Nanobody variants against a DUF309 domain-containing protein

The target was a DUF309 domain-containing protein from Campylobacterota.

Target sequence: MLSMNEDLEGALKQYIILLDKGEYFDAHEVLEEAWHPLRLNKDPLANLTKGLINGAVAFEHLKRNKSNASEKARKVMTSYEKHKEIYSDEIRYAILFKAACIKIEELKSAYPEVWC

Starting nanobody, numbered sequentially along the chain: QVQLQESGGGLVQAGGSLRLSCTTSGFDFSDSVLSWFRQAPGEEREFVGAIVVGVNITDYADSVEGRFTISRDNAKNTFYLQMNSLKTEDTAVYYCARGVSSGGGGGKTGEYAVWGQGTQVTVSS

In silico complex, binder last:
Amino acid sequence: MLSMNEDLEGALKQYIILLDKGEYFDAHEVLEEAWHPLRLNKDPLANLTKGLINGAVAFEHLKRNKSNASEKARKVMTSYEKHKEIYSDEIRYAILFKAACIKIEELKSAYPEVWC
Amino acid sequence: QVQLQESGGGLVQAGGSLRLSCTTSGFDFSDSVLSWFRQAPGEEREFVGAIVVGVNITDYADSVEGRFTISRDNAKNTFYLQMNSLKTEDTAVYYCARGVSSGGGGGKTGEYAVWGQGTQVTVSS
Repeated sequence: MLSMNEDLEGALKQYIILLDKGEYFDAHEVLEEAWHPLRLNKDPLANLTKGLINGAVAFEHLKRNKSNASEKARKVMTSYEKHKEIYSDEIRYAILFKAACIKIEELKSAYPEVWC
Repeated sequence: QVQLQESGGGLVQAGGSLRLSCTTSGFDFSDSVLSWFRQAPGEEREFVGAIVVGVNITDYADSVEGRFTISRDNAKNTFYLQMNSLKTEDTAVYYCARGVSSGGGGGKTGEYAVWGQGTQVTVSS
């Protein structure tokens, strides 16, 4: 059985790899499983993790490209934009959280018209 | 057995360049966060930079950003620190480190369980 910290570390590594592969639905699921205990324990990283989950959901909306895809993506991206400010060099897994945010920012830059 | 071994340290003139290597064994290299730290005499170990190996994402301390570059060679289980535009304040023992299973991926020494023995870098004016 992995500890709560090992669950989050593994989930962040997997999230980053899945974003790189364009598997945004799977990325959100992996991180959501690690997010639940953070939320229940009122961990200060719960909202940063929630922001990353919603970042992946935004690109799943764009990938599926159904009606109102851009509007739905912008709505959930607001959560990422709000909560990415929790990041600092002093948090647990700072390098992994930063790498995750870098991946989201790279993805955002591929759809510049969506985020204006 | 998890092992890290630094090499490539030496004496270099200010403004010069040096490349350090960290050869690793005993763990899945591509599923790792690996870092460089340095320690000047009388100082605590200071974060220099890190790589998320599987996706080749790097991060650097402000003091070295733009001058230092981390890279990897997956075939050799080795990652590197290319140091350019060296300054006398870069003089230190440089260590490579691998994160612990419950930590790692941060800039604090307590998040790293396995360390190399260090290699001395001396930058003369």

All structures and binding effects described here were computed, and none was measured.

Predicted affinity after V55H stood far below that of the starting design. In the binder's CDR2, V55 had rested against target I16 and I17, whereas the histidine variant could not be placed reliably. A polar ring probably suited this aliphatic patch poorly.

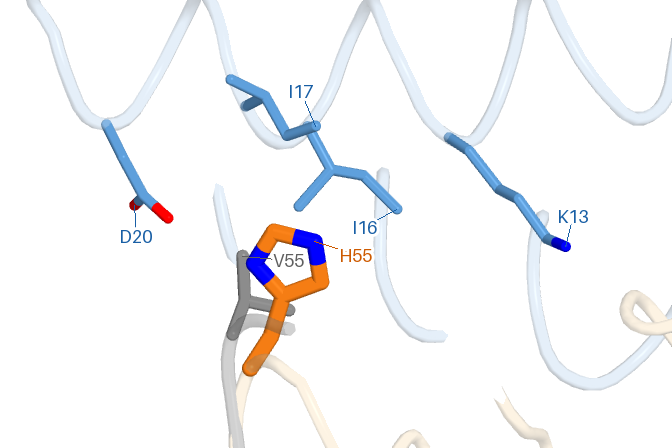
V55H beside target K13, I16, I17 and D20, with the old side chain gray, the new one orange and target residues blue. Dashes in these pictures mark polar contacts in a single prediction; only those that persist from model to model count as bonds in the text.

G103H was evaluated for its predicted effect on binding, and the call was strongly unfavorable. This CDR3 glycine had grazed target E9 and Y93. With histidine there was no dependable binding geometry, perhaps because the loop needed glycine's small size or flexibility.

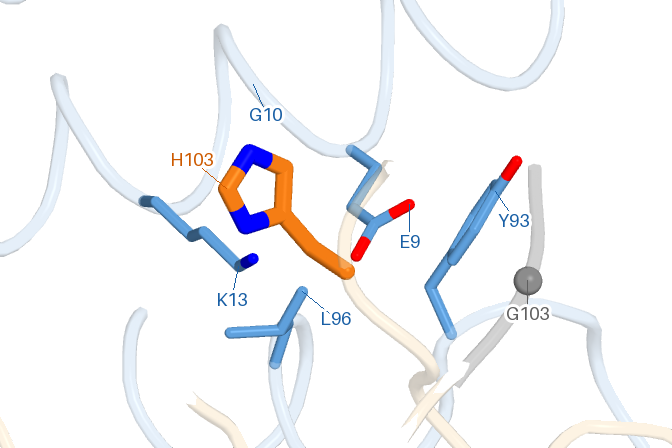
G103H laid onto the earlier design's pose, near target E9, K13 and Y93.

Introduced into CDR3, V100R lowered the computed affinity. Valine had made only marginal contact with target E9. Although arginine could in principle pair with that acid, the modelled complex was too uncertain to explain the loss.

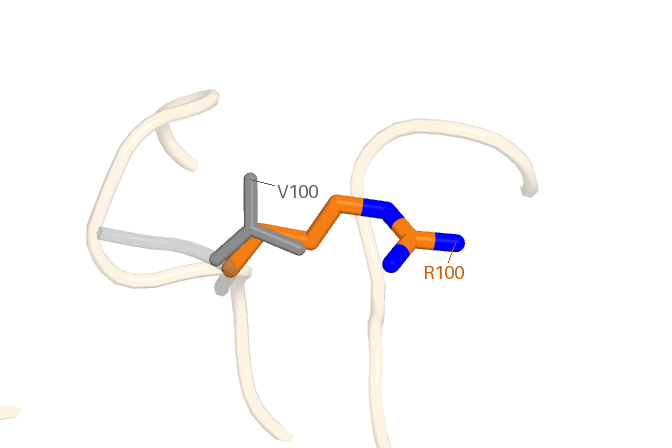
V100R, with no target residue close enough to be drawn.

Binding after I57Y was predicted to be about unchanged. The CDR2 isoleucine had packed against target A99 and K103. Tyrosine kept A99 and reached target I95 and I102 instead of K103, while binder A50 lost contact with I95. These exchanges may have cancelled out, and isoleucine was retained.

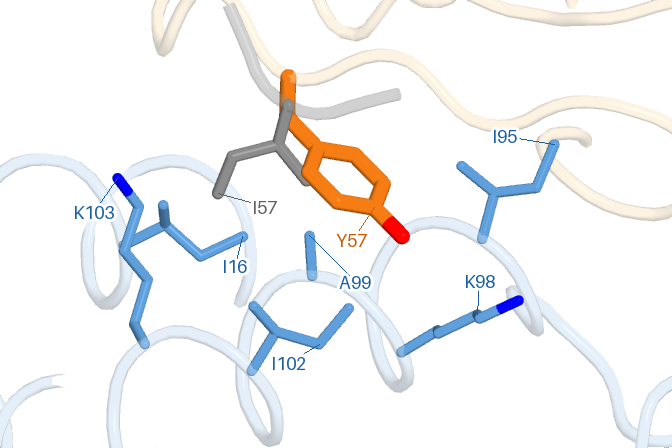
I57Y among target I95, A99, I102 and K103.

Modelled affinity after G106I fell below that of the starting design. The CDR3 glycine had brushed target A94 and I95, and the variant had no well-defined placement. A bulky, branched side chain may have crowded the loop.

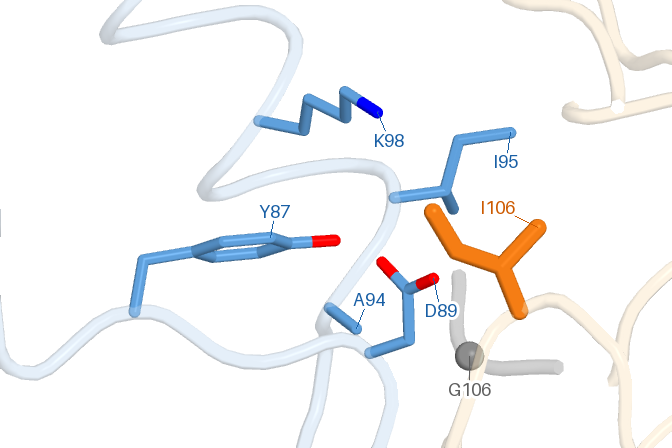
G106I near target D89, A94 and I95.

G54S/V55L, in CDR2, was judged favorable for predicted binding and became the best design so far. Leucine kept valine's contacts with target I16 and I17 and added K13, which S54 also touched lightly where glycine had had no steady partner. The binder shifted: V52 and D59 replaced F47 and A50 against target I95, I57 reached target I16, and V33 left target L96. Leucine's longer reach plausibly helped, but neither substitution was tested alone.

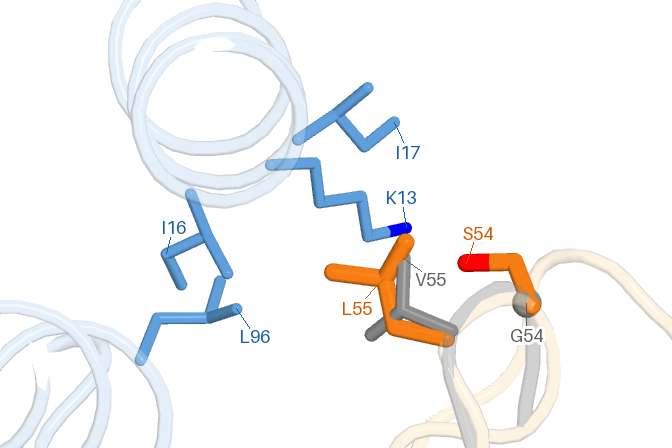
G54S/V55L near target K13, I16 and I17, with the old binder laid onto the new pose.

Introduced into this new design, T58S roughly conserved the expected affinity and was not kept. Both residues at this CDR2 position only skimmed target I95, suggesting that threonine's methyl group mattered little. Binder I57 lost its contact with target I16 at no evident cost.

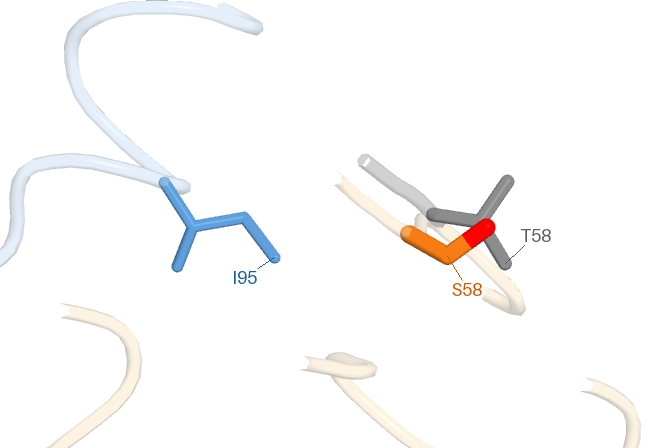
T58S beside target I95.

Binding after G106S was predicted to improve, and the substitution was carried forward. Glycine had by now lain at the edge of target D89; serine lightly touched I91 and A94 as well, and binder S101 gained a backbone hydrogen bond with target Y93. A small polar side chain may have steadied CDR3 where isoleucine had been too bulky.

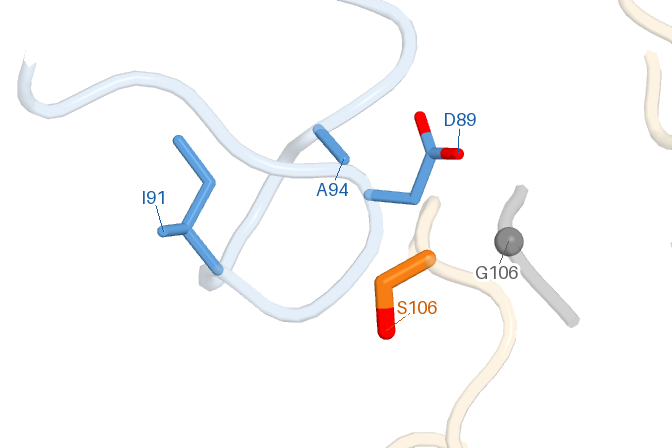
G106S with target D89, I91 and A94.

Computed affinity after V100D rose above that of the best design so far, and aspartate was kept. Valine's faint contact with target E9 disappeared, and nothing steady replaced it. The contacts did not explain why an acid helped at a position where arginine had hurt.

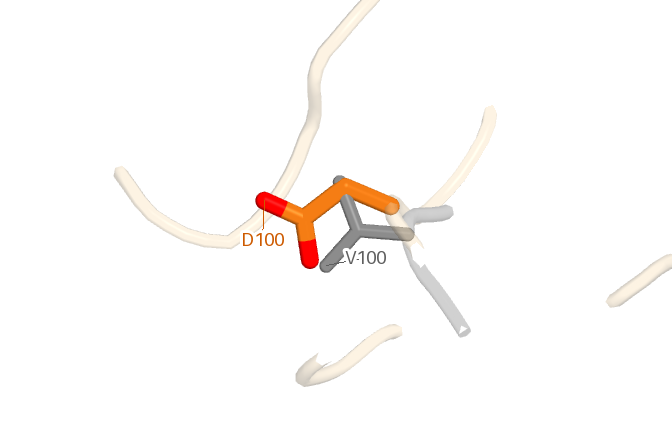
V100D, with no target residue within drawing range.

L55I was assessed next, and its predicted effect on binding was strongly unfavorable. Isoleucine met the same target residues as leucine: K13, I16 and I17. Elsewhere, however, binder I57 came away from target I16, binder S106 from target E90, and binder G107 lost its backbone hydrogen bond with target D89. Branching nearer the backbone may have altered how both loops were seated.

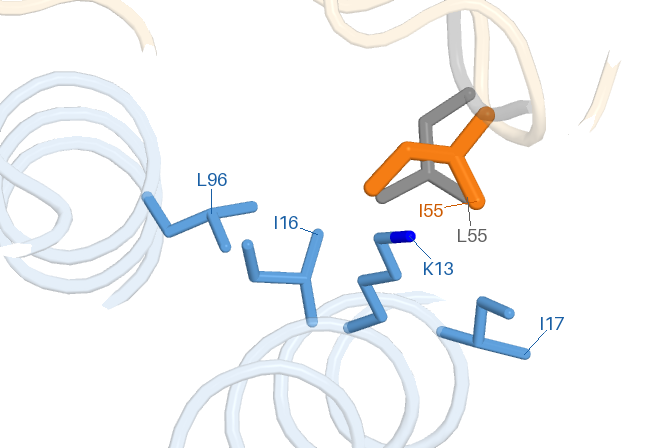
L55I against target K13, I16 and I17.

Introduced together, D31E/I57E severely compromised the modelled affinity. In CDR1, glutamate preserved the backbone hydrogen bond with target K13 but lost aspartate's salt bridge to it. Binder E57 kept target A99 and formed a salt bridge with K103, yet gave up I16 and I95. Either the broken ion pair or a charge beside hydrophobic surface could have been responsible.

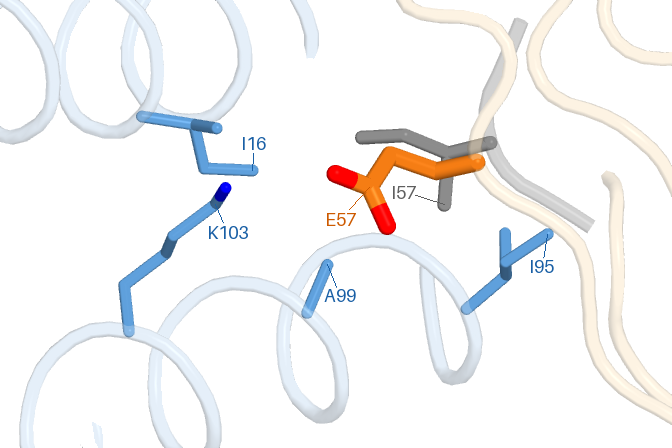
I57E among target I16, I95, A99 and K103.

Binding after I57V/G107A was computed to be stronger, and both substitutions were retained. Valine held target I95 while releasing I16 and A99. In CDR3, alanine preserved glycine's backbone hydrogen bond with target D89 and added packing against it. Binder S106 gained hydrogen bonds to the target backbone at D89 and E90, and binder V52 reached target K13. A closer CDR3 fit seemed a likely cause, although the credit could not be divided.

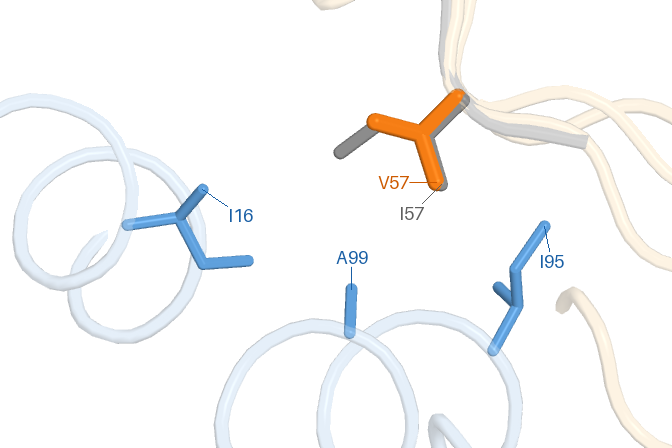
I57V near target I16, I95 and A99.

Expected affinity after V33Y/G105L stood far below that of the best design so far. In CDR1, tyrosine packed against target I95, which valine had merely grazed. In CDR3, leucine lay against target D89, A94 and I95, but glycine's main-chain hydrogen bond to I95 was gone. The binder shifted, losing the D31 backbone bond and V52 packing at target K13. New contacts, including a hydrogen bond from binder S101 to target E9, apparently did not compensate.

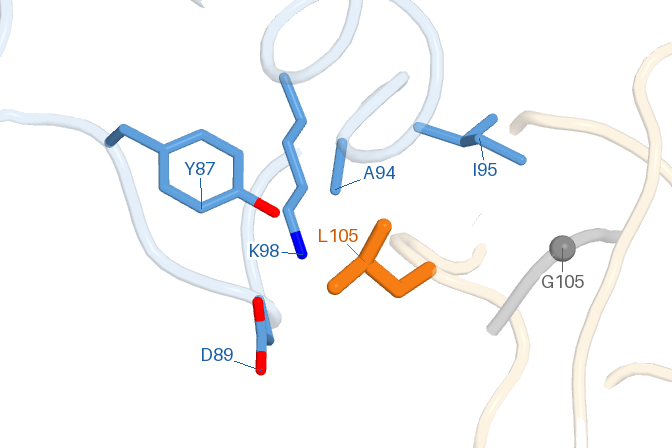
G105L near target D89, A94 and I95, with the old binder laid onto the new pose.

For D31Y/S102D, the call on predicted binding was unfavorable. Tyrosine kept the backbone hydrogen bond with target K13 but, being uncharged, could not keep the salt bridge. In CDR3, serine's backbone hydrogen bond with target R92 gave way to glancing contacts with R92 and Y93. Either loss could have mattered.

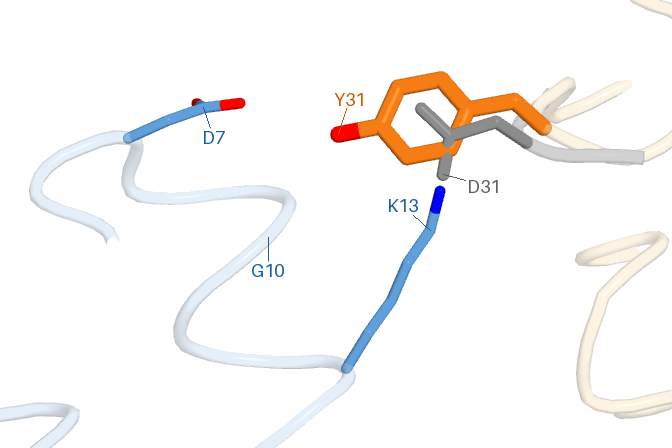
D31Y beside target D7, G10 and K13.

Introduced into CDR3, G105L/E111A sharply reduced the computed affinity. Glycine had bonded to the backbone of target I95, while glutamate had scarcely reached target R92. No reliable arrangement emerged for the variant. Suspicion fell on leucine, shared with an earlier poor variant, though it was never tested alone.

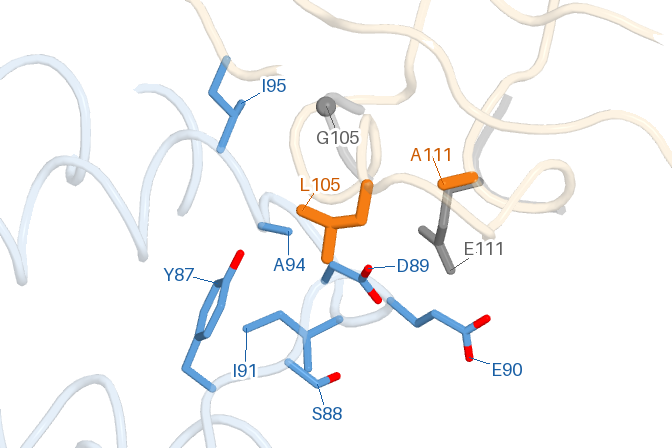
G105L/E111A laid onto the earlier design's pose, near target D89, E90, A94 and I95.

Binding after G104S/G105S was predicted to be much weaker. In CDR3, position 104 remained in light contact with the target, while S105 packed against target D89 and lost glycine's backbone bond to I95. The binder moved toward target I102, and its D31 and V52 let go of target K13. Even small side chains seemed to disturb this glycine stretch.

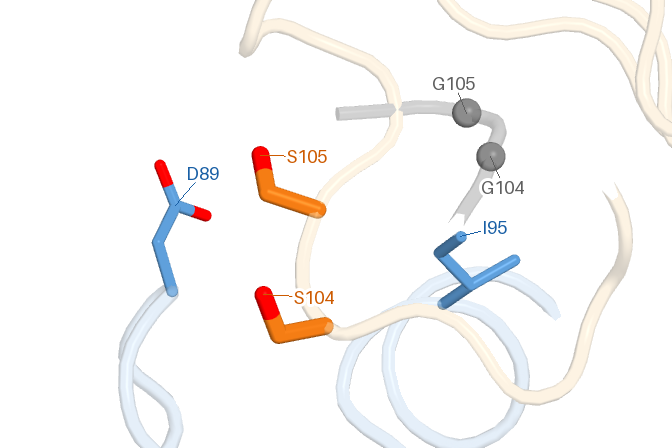
G104S/G105S near target D89 and I95, with the old binder laid onto the new pose.

The best design overall carried G54S/V55L/I57V/V100D/G106S/G107A. It had a confidently modelled interface and was predicted to bind far better than the start.

Final sequence: QVQLQESGGGLVQAGGSLRLSCTTSGFDFSDSVLSWFRQAPGEEREFVGAIVVSLNVTDYADSVEGRFTISRDNAKNTFYLQMNSLKTEDTAVYYCARGDSSGGGSAKTGEYAVWGQGTQVTVSS

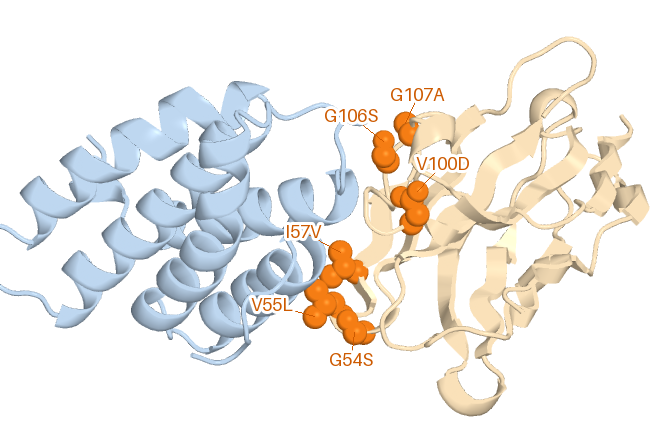
The final complex, with the target pale blue, the binder pale orange and side chains differing from the start as orange spheres.

Against this target, the predictions favored hydrophobic CDR2 side chains at positions 52, 55 and 57, covering target K13, I16, I17, I95 and L96. Shape mattered at 55, where leucine far outranked isoleucine, whereas 57 accepted isoleucine, tyrosine or valine. Around this patch, binder D31 and D59 paired with target K13 and K98, respectively, and binder K108 rested on target E90.

In CDR3, the predictions favored small residues that hydrogen-bonded along the target from D89 to I95: serine at 101, 102 and 106, glycine at 105 and alanine at 107. Aspartate was preferred at 100, for no evident structural reason. The changes to avoid were histidine at 55 or 103, isoleucine at 55 or 106, and arginine at 100. On the evidence of paired substitutions only, the predictions also favored keeping D31, avoiding an acid at 57, and leaving 104 and 105 as glycine.